# Substitutions in a nanobody against a Chloroflexota ester cyclase

The target was an ester cyclase from Chloroflexota.

Target sequence: MPKIQAVVQQVLAAWNSHDPARVAAHYTEDCRIVDVAIAQPPVGRAGVQRMFEAYYHAFPDLEIKPDVIITEGNRVAVFWTAHATHQGAILNIPPSGKTVTVRGVNYLMLHDGKVCETLTIWDVAAMLRNLGLLPDL

Starting nanobody, numbered sequentially along the chain: QVQLVESGGGLVQAGGSLRLSCTASGRTFSLINMAWFRQAPGKEREFLATVFWATDKTYYMDSVKGRFTISRDKGKNTVYLQMDSLKPEDTAVYYCTAVTLGSVFDGYWGQGTQVTVSS

Structure prediction before any mutation:
Amino acid sequence: MPKIQAVVQQVLAAWNSHDPARVAAHYTEDCRIVDVAIAQPPVGRAGVQRMFEAYYHAFPDLEIKPDVIITEGNRVAVFWTAHATHQGAILNIPPSGKTVTVRGVNYLMLHDGKVCETLTIWDVAAMLRNLGLLPDL
Amino acid sequence: QVQLVESGGGLVQAGGSLRLSCTASGRTFSLINMAWFRQAPGKEREFLATVFWATDKTYYMDSVKGRFTISRDKGKNTVYLQMDSLKPEDTAVYYCTAVTLGSVFDGYWGQGTQVTVSS
């Protein structure tokens, strides 16, 4: 079994590669996916690839910086900061050209050196606020 | 968790008008915006207009700007599309969409309402 630290570094590098297939290759074929910004998340490696295709489309300069990494057994929590420019449409939200900086965390469960379960929790409100789309609070 | 119901479609002569409505129900407290798309036979689904829920800011595609007006009634959780000066090329199924904080990348969609513009 690959060392967990090496697997995590490979996954983080893939997230910044802007290659959705390279990202997806780090996930199991039937990976369970949950993201707080997706009501009906897709399933598995193919689902991961489609999600990153959408992320890189909306944010072609997306950069994800790990802030804190916590591991226990086969479980990992990656706290991160993402920086990007909104240059592609997000569903019914047209590109704005505005920059965003958001923080989040990915829970990853590893099996045989691949991610078999992931939960992404991130500051969707901060993104929308950066884009000028969130109402006054 | 959000359900959308469109109404107001139908048959109209070129130059005429129609008003579409879409009512959102369910967990609507984090609603960000509602929008209209359309899909003509054999074509890709096309974004038309959006209104942001709290700010009332609107956005239109150039193809419909000046002819279509999007508006909202927050009290009824309802978005409208007023379509004026209709042309045969406006014939399509019109879909209502909504985005909440939990659905930014996939949204909620209605079943669609048919609009047919005859010459």

All structures, and all gains or losses in binding, were computational estimates rather than measurements.

## Step 1: positions 99 and 104

With V to E at position 99 and V to I at position 104, the nanobody's predicted engagement with the target faded. In CDR3, V99 had only grazed the target's L91 and N92, whereas E99 rested against L91. I104 kept the backbone hydrogen bond to target A37 and added packing against A37, L91 and L128. A charged carboxylate beside a leucine may have cost more than that packing returned, though the two effects were not separated here. The starting design remained the template.

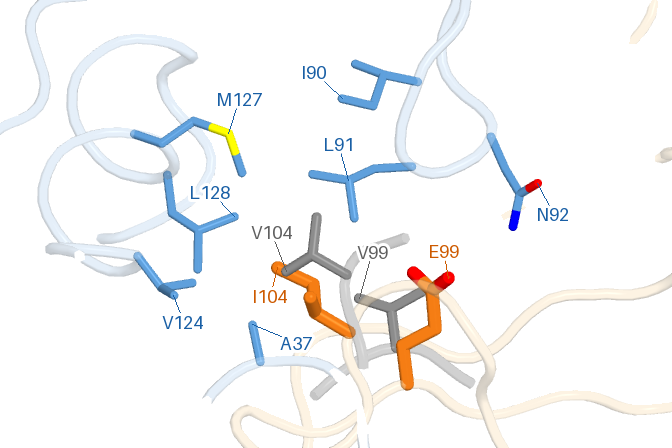
V to I at position 104 and V to E at position 99, with old side chains gray, new ones orange, and target residues including A37, L91, N92 and L128 blue. In every panel, a dashed line is a polar contact in that particular model; some don't hold up in repeat predictions, and the text doesn't count them.

## Step 2: position 106

For D to F at position 106, the computed consequence was much poorer binding. This CDR3 aspartate had lain against the target's I38 and A39 and hydrogen-bonded to the backbone of A39 and Q40. The variant could not be placed reliably, but a phenyl ring cannot make those bonds, which probably explained the loss. The template kept D106.

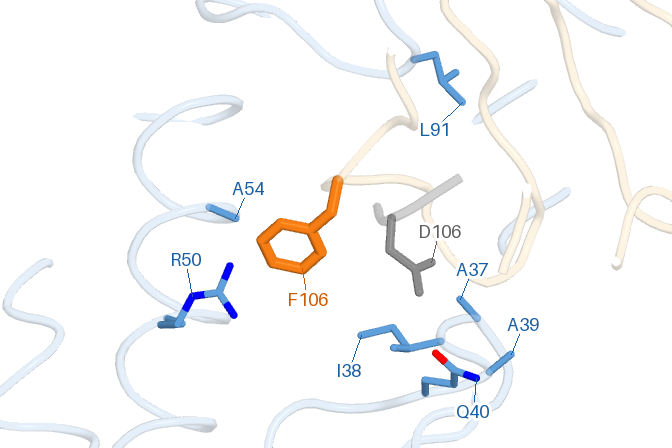
D to F at position 106, with target residues including I38, A39 and Q40.

## Step 3: positions 52, 54 and 103

Relative to the template, F to I at position 52, A to G at position 54 and S to G at position 103 sharply lowered predicted affinity. In CDR2, F52 had leaned on target L133 and A54 had no stable partner, while S103 in CDR3 only brushed target A37 and A39. No dependable complex emerged, and the set was dropped. Losing the ring could have hurt, as could loosening two loops with glycines.

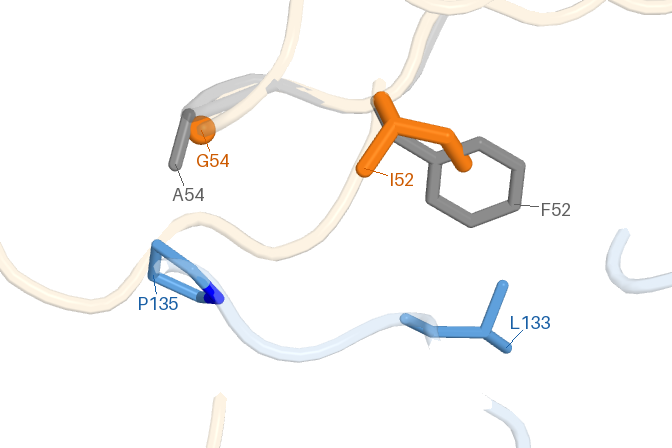
F to I at position 52 and A to G at position 54, superimposed on the template's pose beside target L133 and P135.

## Step 4: position 52

F to H at position 52 compromised the expected affinity, and the template stood. The variant's binding geometry was uncertain. Histidine retains a ring but is smaller and more polar than phenylalanine, so the contact with target L133 probably depended on a hydrophobic surface.

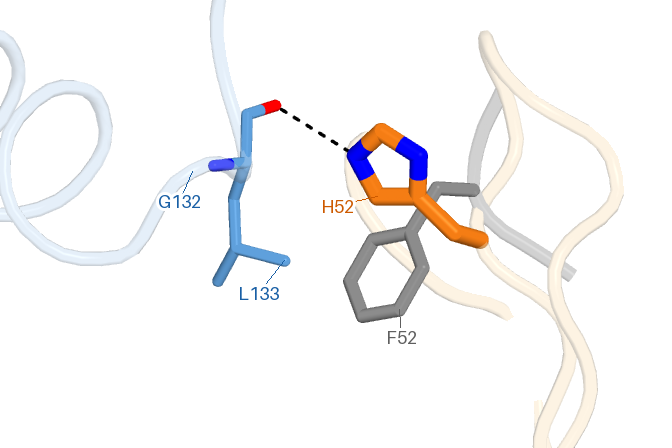
F to H at position 52, beside target G132 and L133.

## Step 5: position 106

For this nanobody, D to Y at position 106 was predicted to hinder binding severely. The model found no convincing arrangement, and D106 stayed. Tyrosine can hydrogen-bond, but its hydroxyl sits beyond a bulky ring, presumably too far out to replace the aspartate's bonds to the target backbone at A39 and Q40.

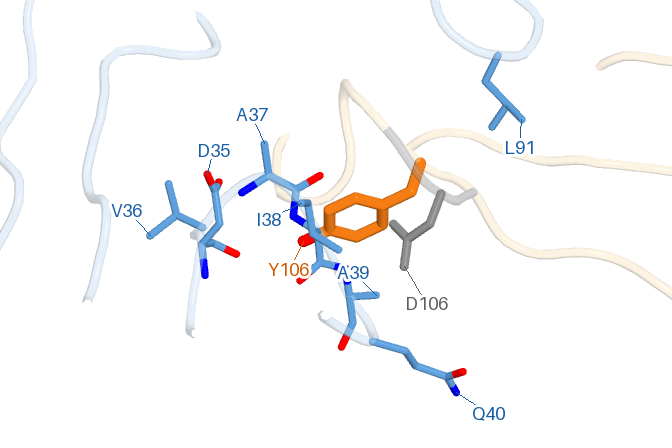
D to Y at position 106, overlaid on the template's pose near target I38, A39 and Q40.

## Step 6: positions 57, 102 and 106

With K to I at position 57, G to S at position 102 and D to E at position 106, modelled engagement fell steeply. K57 in CDR2 had made no lasting contact, but G102 in CDR3 had bonded backbone to backbone with target A39, on the same loop that the binder's D106 held. The variant had no trustworthy placement and was set aside. A side chain at 102 or a longer acid at 106 could each have disturbed this close fit.

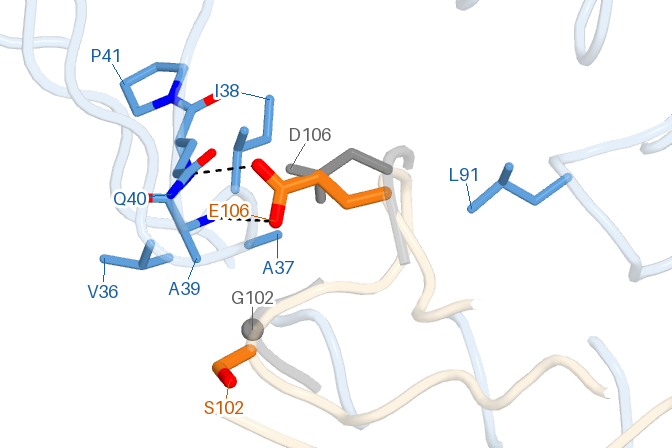
D to E at position 106 and G to S at position 102, along target residues V36 to P41.

## Step 7: positions 54, 99 and 104

For A to L at position 54, V to Q at position 99 and V to I at position 104, the computed consequence was much stronger binding. L54 reached target P135, where alanine had found no steady partner. Q99 replaced valine's glancing contact with hydrogen bonds to the target backbone at I90 and N92, and packed against L91, N92 and I93. I104 kept its backbone bond to target A37 and gained packing on A37 and the helical V124 and L128.

Elsewhere, the binder's N33 settled against target N92 and its T55 against L133 and L134, while framework F37 and F47 lost contact with N92. Since I104 also featured in step 1, a neutral amide at 99 plausibly suited this loop better than an acid, although L54 may have contributed too. All three substitutions entered the template.

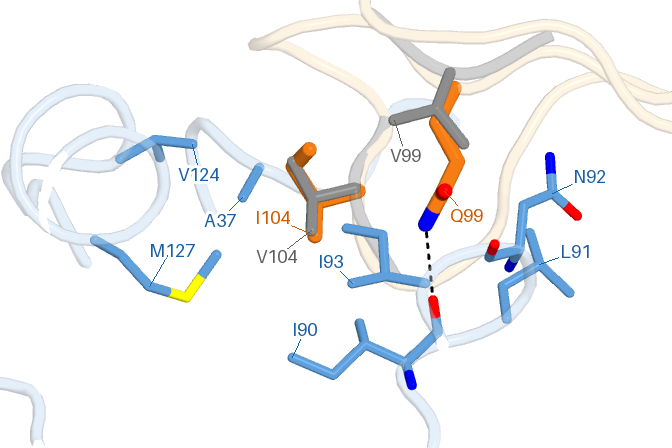
V to I at position 104 and V to Q at position 99, with target residues including A37, I90, N92 and V124.

## Step 8: positions 52, 54 and 101

Against the new template, F to L at position 52, L to M at position 54 and L to W at position 101 greatly lowered predicted affinity. On the target, I93 and L133 had supported the binder's F52, P135 its L54, and V124 its L101. Without a reliable structure the cause stayed open, though losing F52 had accompanied weaker predictions before, and tryptophan may have been too large. None was retained.

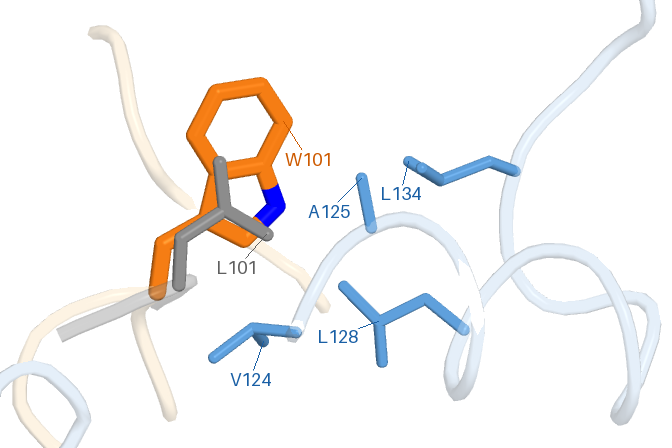
L to W at position 101, with target V124, A125, L128 and L134.

## Step 9: positions 104 and 105

I to L at position 104 with F to E at position 105 left the expected affinity badly compromised. The binder's F105 had nestled among target Y55, I90 and W122, likely a poor environment for a charge. Leucine's different branching might also have spoiled the fit of I104 against target A37, V124 and L128. The complex could not be modelled with confidence, and the template was unchanged.

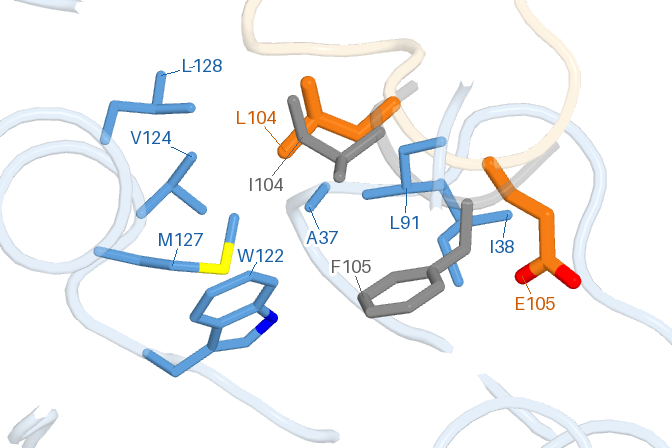
I to L at position 104 and F to E at position 105, near target A37, W122, V124 and L128.

## Step 10: positions 55, 97 and 103

In this binder, T to S at position 55, T to I at position 97 and S to N at position 103 were predicted to hinder binding greatly. S55 merely skimmed target G132 and L133, where threonine had packed against L133 and L134. I97 gave up threonine's hydrogen bond to target N92, and the CDR1 residues N33 and A35 lost their hold on N92 too. New packing of N103 on target A39 and F105 on target I38 apparently could not compensate, so the variant was discarded.

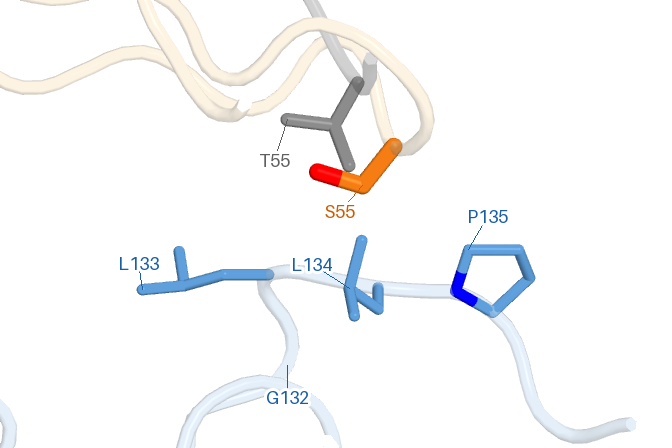
T to S at position 55, with target G132, L133, L134 and P135.

## Step 11: positions 101 and 105

With L to F at position 101 and F to L at position 105, predicted engagement intensified. In the template, L101 had rested only on target V124, whereas F101 spread across the helical V124, A125 and L128 and reached L134. L105 kept target Y55, exchanged I90 and W122 for I38, and made a backbone bond to A37, as F105 had in the starting design. Broader hydrophobic coverage and closer backbone pairing could both have helped, and the pair joined the template.

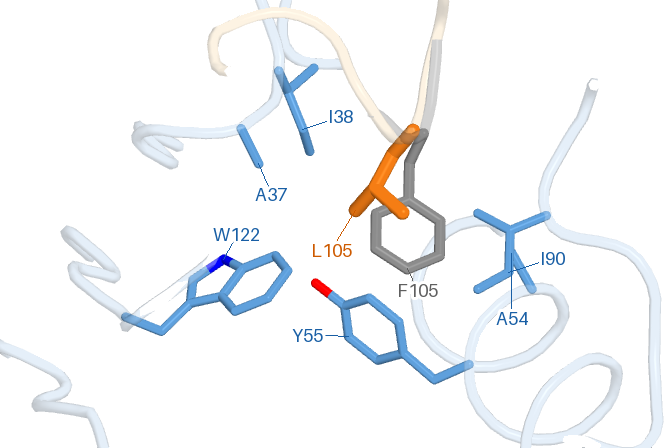
F to L at position 105, with target residues including A37, I38, Y55, I90 and W122.

## Step 12: positions 103 and 105

For S to L at position 103 and L to M at position 105, the computed result was far weaker binding, and neither was kept. S103 had lightly touched target A37 and A39, while L105 had engaged A37, I38 and Y55. No credible placement was found. Extra bulk at 103 or a more flexible chain at 105 may have unsettled CDR3.

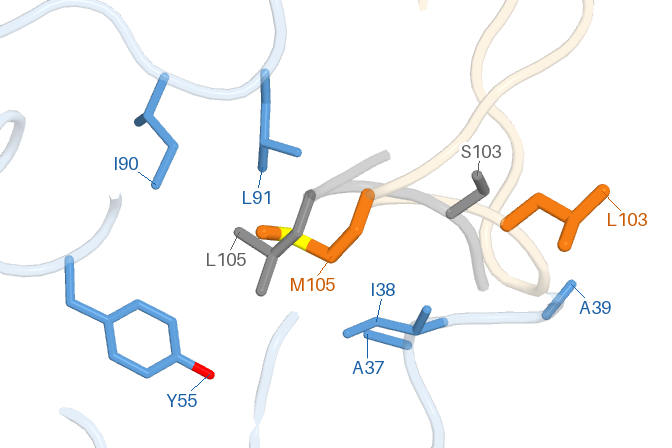
L to M at position 105 and S to L at position 103, near target A37, I38, A39 and Y55.

## Step 13: position 55

With the template as the baseline, T to V at position 55 raised predicted affinity. V55 preserved the contacts with target L133 and L134 and added P135, while the binder's D106 gained packing on target A39. Valine has nearly threonine's shape, with a methyl in place of the hydroxyl, which probably suited this nonpolar stretch. It was carried forward.

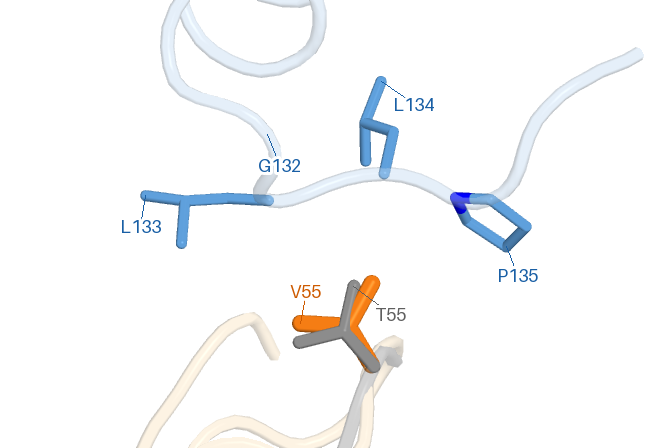
T to V at position 55, with target G132, L133, L134 and P135.

## Step 14: positions 33 and 108

N to Y at position 33 with Y to K at position 108 heavily compromised the expected affinity. The binder's N33 had both packed against and hydrogen-bonded to target N92, and its Y108 had covered target A39. The variant's orientation was unresolved. Tyrosine may have crowded N92, or lysine may have been a poor replacement for the ring. The template stayed as it was.

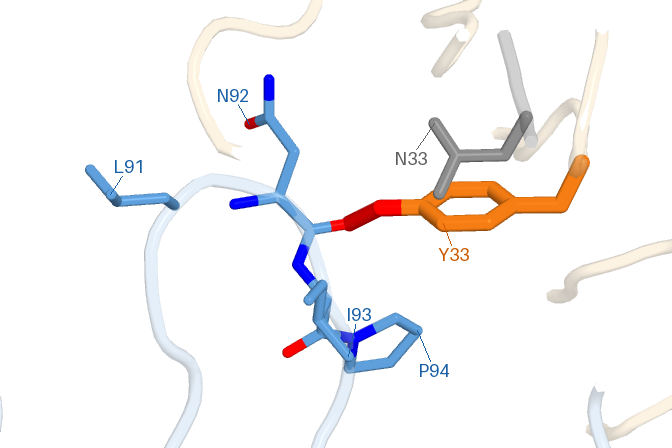
N to Y at position 33, with target L91, N92, I93 and P94.

## Step 15: positions 103 and 104

For this nanobody, S to R at position 103 with I to V at position 104 hindered modelled binding. R103 lay against target A39, which serine had only brushed. V104 kept its backbone bond to target A37 but lost packing on A37, V124 and L128. The binder's G102 also lost its backbone bonds to target I38 and A39, and its L105 traded packing on Y55 for A37. Those losses probably outweighed the gains, and neither substitution was adopted.

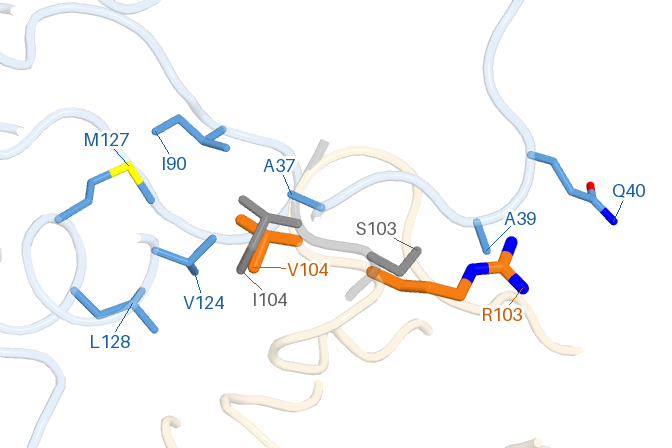
I to V at position 104 and S to R at position 103, near target A37, A39, V124 and L128.

## The resulting design

The best design was the template from step 13, with a confidently modelled interface and far stronger predicted binding than the start. It carried L54, V55, Q99, F101, I104 and L105.

Final sequence: QVQLVESGGGLVQAGGSLRLSCTASGRTFSLINMAWFRQAPGKEREFLATVFWLVDKTYYMDSVKGRFTISRDKGKNTVYLQMDSLKPEDTAVYYCTAQTFGSILDGYWGQGTQVTVSS

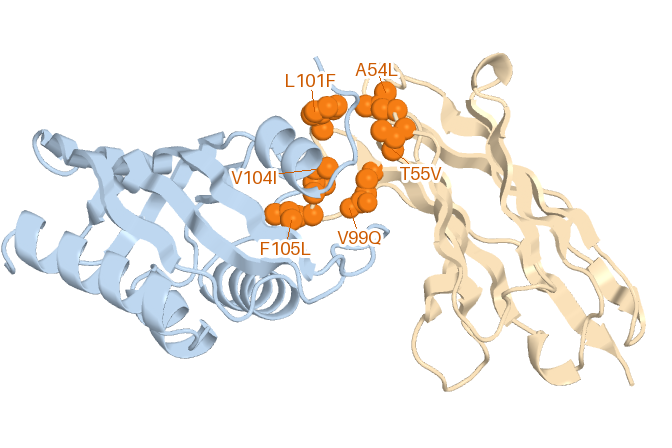
The whole final complex, with the target pale blue, the nanobody pale orange and side chains that differ from the start as orange spheres.

## What this target wants

Along the target's A37 to Q40 loop, the predictions favored backbone pairing through the binder's G102, I104 and L105, with a short hydrogen-bond acceptor, aspartate, at 106. Around target N92 they favored neutral polar side chains: the binder's N33, T97 and Q99.

Elsewhere they favored fitted hydrophobic groups, with the binder's F101 and I104 on target V124 and L128, its L105 against I38 and Y55, and its F52 and V55 on the L133 to P135 stretch.

Single substitutions argued against aromatics at binder position 106 and histidine at 52. Combined substitutions suggested, less certainly, avoiding acids at 99 and 105, bulk at 33 and 103, and loss of the hydroxyl at 97.